# Nanobody variants against enamine/imine deaminase

Target, enamine/imine deaminase: MTVTHHDSNARMSQITVHNGTVYLAGQVPSDPSADMRGQTEQVLARIDDLLARAGTSKAQLIAAQIWVTSMAEFDQMNAAWDSWVVPGRPPVRAAVEAKLAKPEWKVEIMVTAALPEG

Starting nanobody (VHH): QVQLQESGGGLVQPGGSLRLSCAASGFTIEAHTSYWVRQAPEKGLEWVSTIFEGGGRPYYKESVKGRFTVSRDNAKNTLYLQMNSLKPEDAAQYYCATVDDDDREYRKTYRGQGTQVTVSS

The site on the target includes a helix carrying E41, A45, R46 and D49, a loop running from V28 to D35, and a patch around R11, M12, W105 and E108. Numbering is sequential along each chain, and residues below belong to the nanobody unless marked as the target's. Every structure and outcome here is computed, and none is measured. Each step mutates the template, meaning the best design so far.

## CDR3 and the mixed aromatic and charged patch

Step 1 changes D to N at position 102, and the variant ranks better. The aspartate has no steady partner, whereas the asparagine hydrogen-bonds to target R46. Nearby, D101 gains a hydrogen bond to target S30, while T109 loses its bond to that residue's backbone and D103 loses its salt bridge to target R11. Removing one charge may help this very acidic loop settle. N102 enters the template.

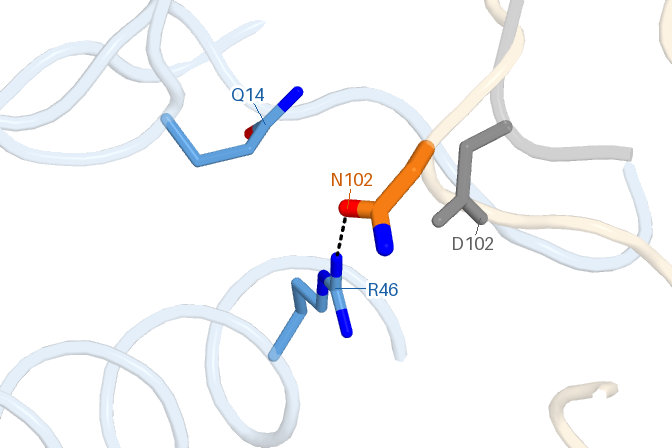
D to N at position 102 beside target Q14 and R46, with the old side chain gray, the new one orange and target residues blue. Here and below, any dashes link polar atoms that lie close in one sampled model; only those that persist from model to model count as bonds in the text.

Step 2 combines H to Y at 32, P to T at 58 and R to Y at 104, and predicted affinity is far higher. Positions 32 and 58 make no steady contact before or after. R104 touches target M12, bonds to the backbone of target G26 and forms a salt bridge with target E108. Y104 instead lies against target A101, W105 and E108, hydrogen-bonding to the glutamate, and R107 now meets target W105. A ring with a polar tip plausibly suits this mixed surface, although its contribution is not isolated. All three mutations carry forward.

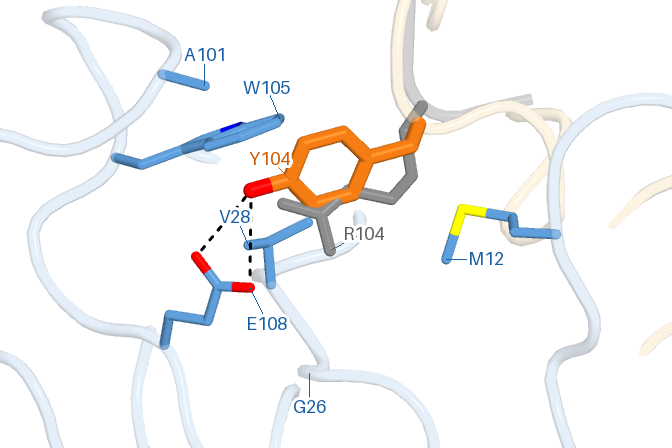
R to Y at position 104 among target M12, A101, W105 and E108.

Step 3, with E to W at 53, Y to D at 104 and T to S at 109, ranks far worse. W53 trades salt bridges to target R46 and R53 for packing against target D7 and R53 and a backbone hydrogen bond. D104 touches only target M12, and S109 loses a marginal contact. Replacing the ring with an acid near target E108 is a likely cost. The template stands.

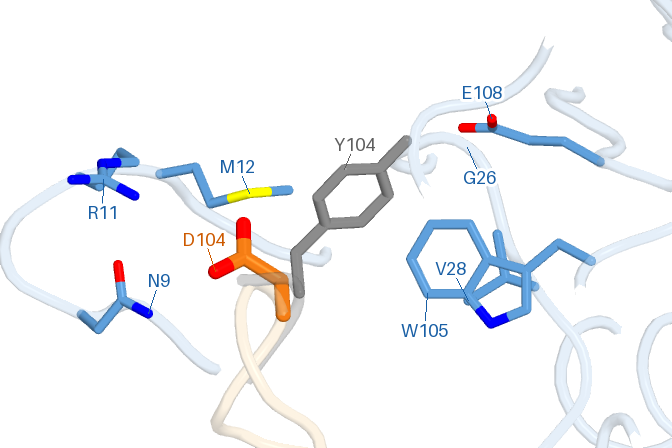
Y to D at position 104 near target M12, W105 and E108.

## The target helix and its neighboring loops

Step 4 introduces F to L at 52, D to S at 101 and N to R at 102, a set strongly disfavored by the calculation. In the template, F52 covers target A45, R46 and D49, while D101 and N102 hydrogen-bond to target S30 and R46 respectively. The variant has no reliable modelled pose, so lost ring packing and repulsion between arginines are only possible explanations.

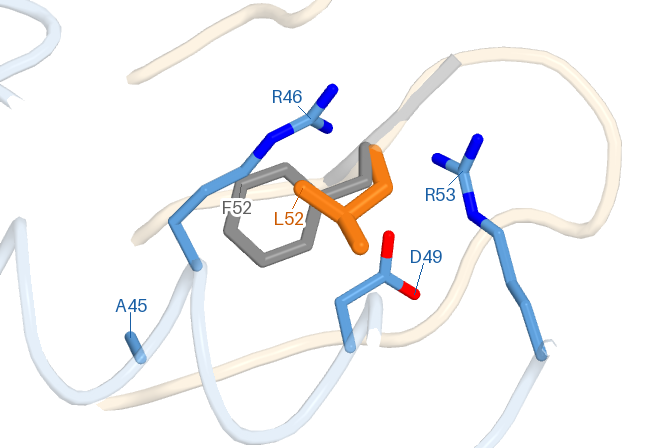
F to L at position 52, overlaid on the template pose, with target A45, R46 and D49.

Step 5 makes Y to F at both 35 and 59, plus R to S at 107, and ranks far lower. The template's Y35 hydrogen-bonds to target D31, Y59 bonds to the backbone of target D49, and R107 rests on target V28 and W105. The mutations remove two hydroxyls and a long side chain, but the complex is too uncertain to show which loss matters.

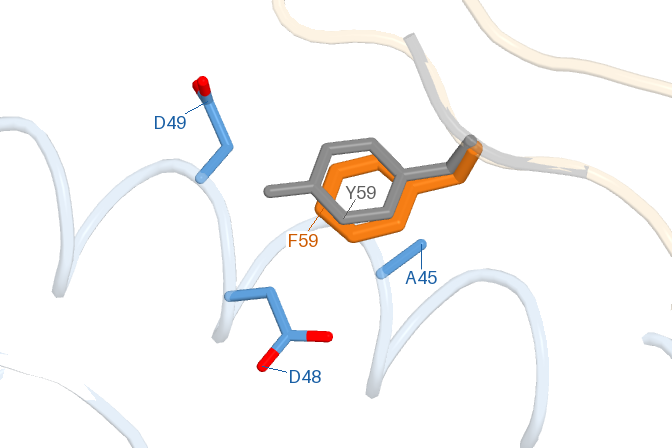
Y to F at position 59, overlaid on the template pose, with target A45, D48 and D49.

Step 6, E to Y at position 105, is predicted to destabilize the complex. Tyrosine preserves the packing against target R11 and the backbone hydrogen bond to target K102, but cannot form the salt bridge with that arginine. Added contacts from Y104 to target M12 and V28 apparently do not repay the lost charge pair, and E105 stays.

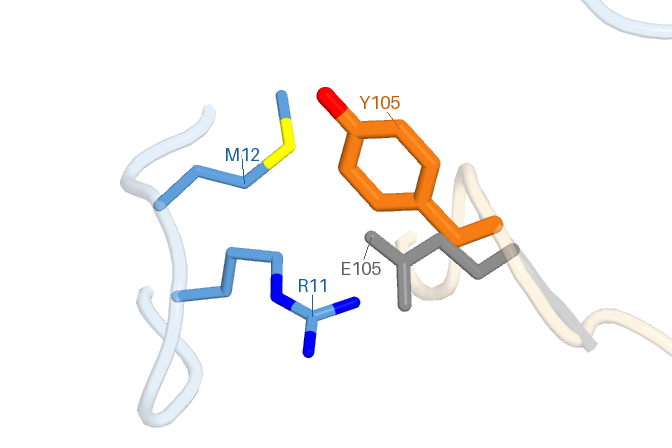
E to Y at position 105 beside target R11 and M12.

Step 7 changes V to Y at position 99, and predicted affinity is far lower. Either residue touches target S30, but with tyrosine the hydrogen bonds from D101 to target S30 and from N102 to target R46 disappear, as does R57's packing against target D49. The larger ring probably displaces its CDR3 neighbors.

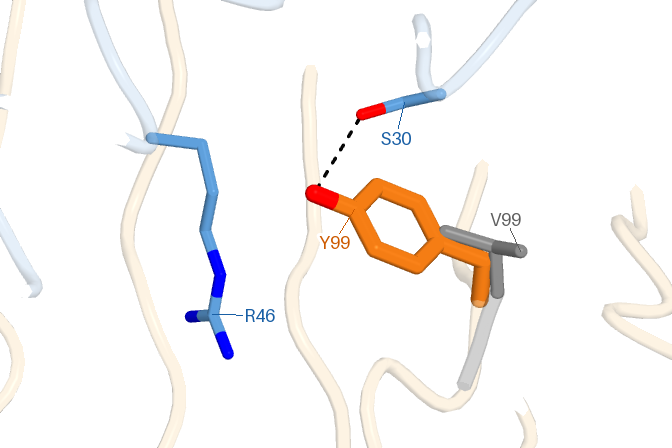
V to Y at position 99 with target S30 and R46.

Step 8 brings together Y to R at 35, F to R at 52 and D to G at 101, and ranks far worse. No dependable pose emerges. The mutations remove rings that face the target's loop and helix, along with the side chain bonding to target S30. An arginine at 52 may also be repelled by target R46. The template remains that of step 2.

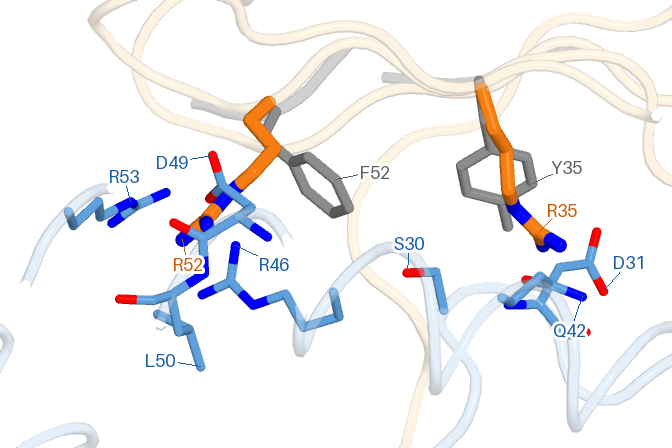
F to R at 52 and Y to R at 35, overlaid on the template pose, with target S30, D31, R46 and D49.

Step 9 brings together Y to L at 35, E to A at 53 and R to K at 57, and ranks higher. L35 still touches target S30 but releases target D31. A53 gives up the salt bridges to target R46 and R53. K57 keeps contact with target A52, shedding both a salt bridge to target D49 and a close approach to the like-charged target R53.

Elsewhere, T109 regains its bond to the backbone of target S30 and meets target D31, Y104 reaches target M12, and R107 eases off target W105. Reduced repulsion and a reseated CDR3 may outweigh the lost salt bridges, though the contacts do not settle this. All three mutations join the template.

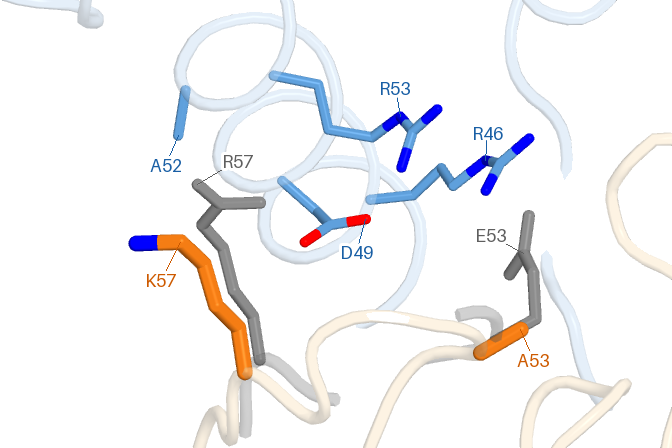
R to K at 57 and E to A at 53 with target R46, D49, A52 and R53.

## Side chains facing target S30 and A45

Step 10, V to H at position 99, is strongly disfavored by the calculation. Histidine adds its own hydrogen bond to target S30, but D101 loses that partner and shifts to a salt bridge with target R46, which N102 no longer bonds to. Tyrosine breaks the same two bonds, suggesting that position 99 has little room for a ring.

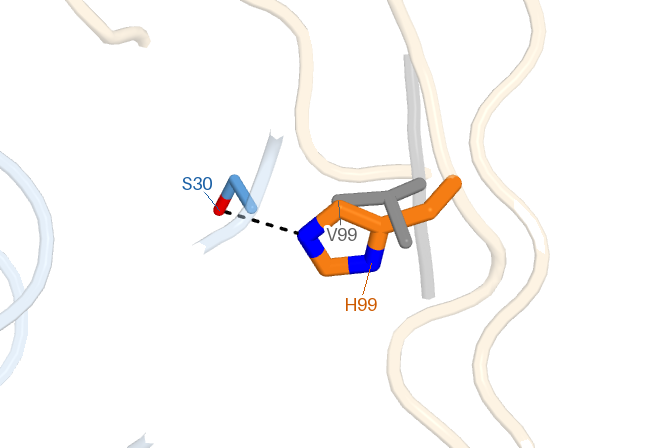
V to H at position 99 beside target S30.

Step 11 changes Y to V at 59, A to Y at 97 and D to Y at 101, and predicted affinity is much lower. The ring covering target A45, D48 and D49 is removed, and two rings arrive where smaller residues face target S30 and D31. Crowding is possible, but the variant cannot be placed with confidence.

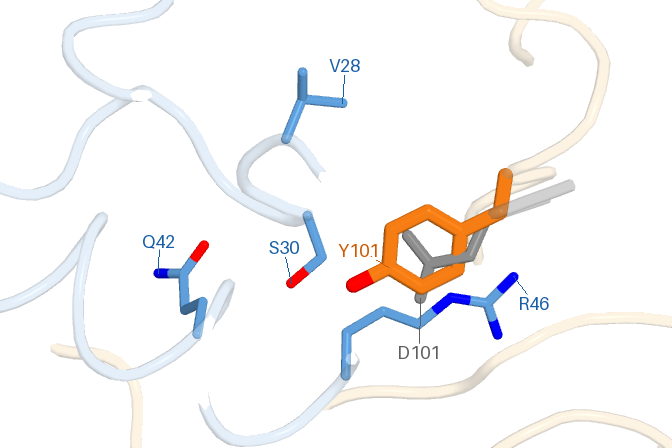
D to Y at position 101 with target V28, S30, Q42 and R46.

With T to L at 33, F to Y at 52 and K to V at 57, step 12 ranks far lower. In the template, T33 only grazes target S30, F52 lies along the helix and K57 touches target A52. An added hydroxyl at 52 may fit poorly, but without a trustworthy pose the cause stays open.

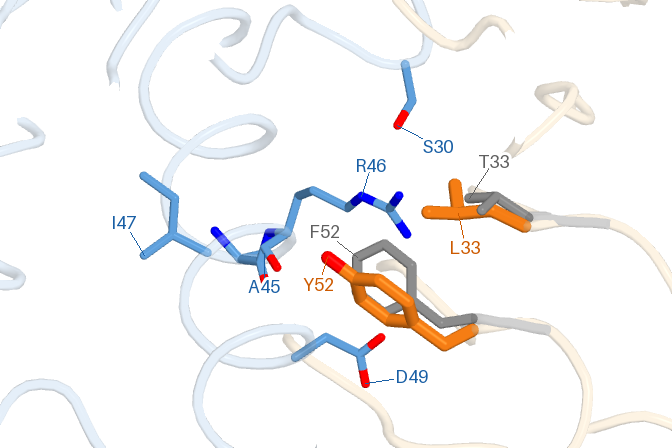
F to Y at 52 and T to L at 33, overlaid on the template pose, with target S30, A45, R46 and D49.

Step 13, Y to L at position 59 alone, is predicted to destabilize the complex greatly. Leucine keeps target A45 and picks up target Q42, but no longer reaches target D48 or D49. W47 also loses target A45, and T109 loses its bond to target S30. The long, flat tyrosine appears to span the helix in a way leucine cannot.

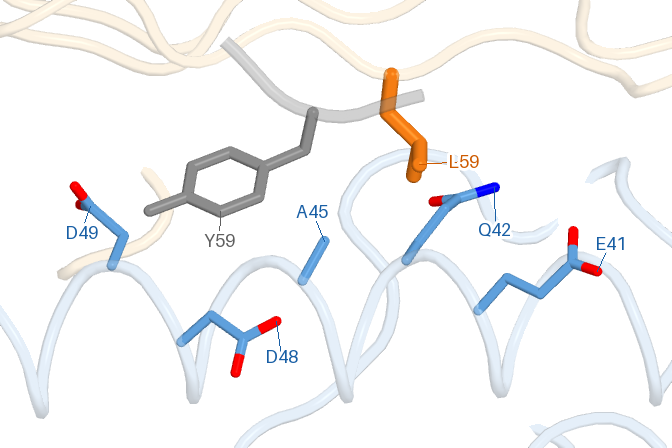
Y to L at position 59 with target Q42, A45, D48 and D49.

Step 14 combines L to F at 35, F to W at 52 and Y to P at 59, and ranks far worse. It enlarges the residue touching target S30 and replaces both CDR2 rings on the helix. Proline may also distort the backbone, but the pose is too uncertain to separate these effects.

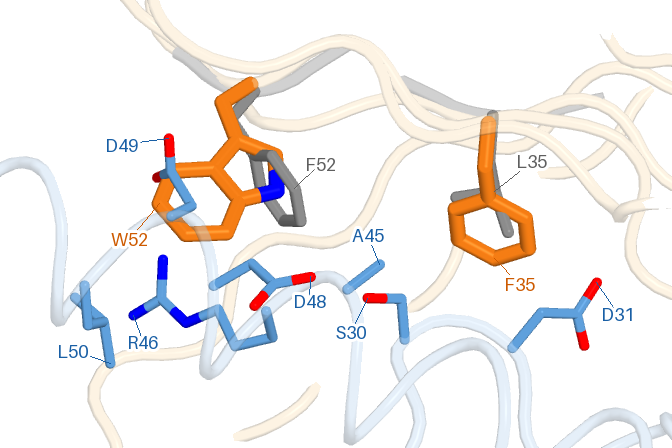
F to W at 52 and L to F at 35, overlaid on the template pose, with target S30, A45, R46 and D49.

Step 15 makes Y to K at 59, D to W at 101 and T to K at 109, which the calculation heavily disfavors. No reliable complex is predicted. Likely costs include losing the ring on the helix and replacing both short residues that hydrogen-bond to target S30 with larger ones.

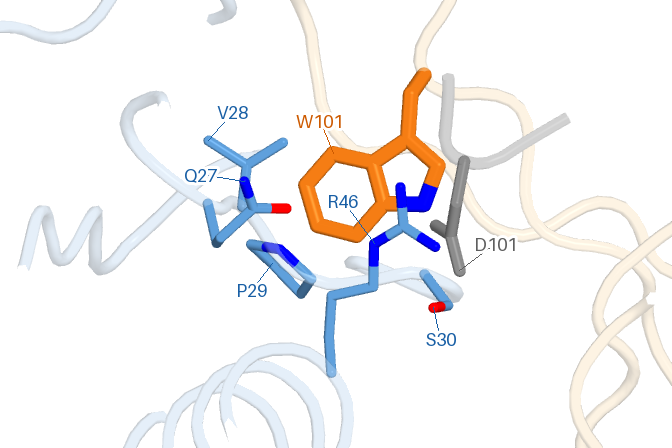
D to W at position 101, overlaid on the template pose, with target V28, S30 and R46.

Step 16, with K to R at 57, D to T at 101 and R to K at 107, ranks far lower. R57 recovers its salt bridge to target D49, and position 107 remains peripheral. T101 loses the hydrogen bond to target S30 and only brushes target R46, which is the likeliest cost, although it is not tested alone.

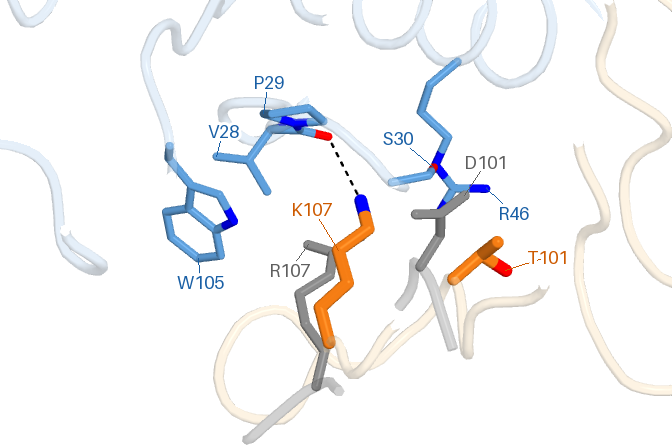
R to K at 107 and D to T at 101 with target V28, S30, R46 and W105.

## The whole interface

The best design is the template from step 9, which ranks far better than the start and has a confidently predicted interface. It carries Y32, L35, A53, K57, T58, N102 and Y104.

Final sequence: QVQLQESGGGLVQPGGSLRLSCAASGFTIEAYTSLWVRQAPEKGLEWVSTIFAGGGKTYYKESVKGRFTVSRDNAKNTLYLQMNSLKPEDAAQYYCATVDDNDYEYRKTYRGQGTQVTVSS

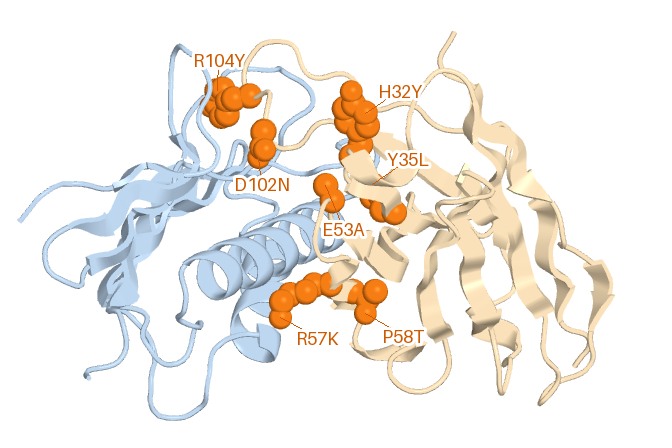
The final complex, with the target pale blue, the nanobody pale orange and side chains that differ from the start as orange spheres.

The predictions favor aromatic cover for the target helix from W47, F52 and Y59, with the most direct evidence for Y59. Around target S30 and R46, they favor a compact V99 and short hydrogen-bonding residues: D101, N102 and T109. On the remaining patch, they favor designs with tyrosine at 104 against target W105 and E108, and glutamate at 105 paired with target R11.

The predictions argue against rings at 99 and against losing the acid at 105. Every variant replacing F52 or D101 also ranks far lower, though always alongside other mutations. Salt bridges from 53 and 57 appear dispensable, and a new polar contact is not expected to help if it costs the existing bonds to target S30 and R46.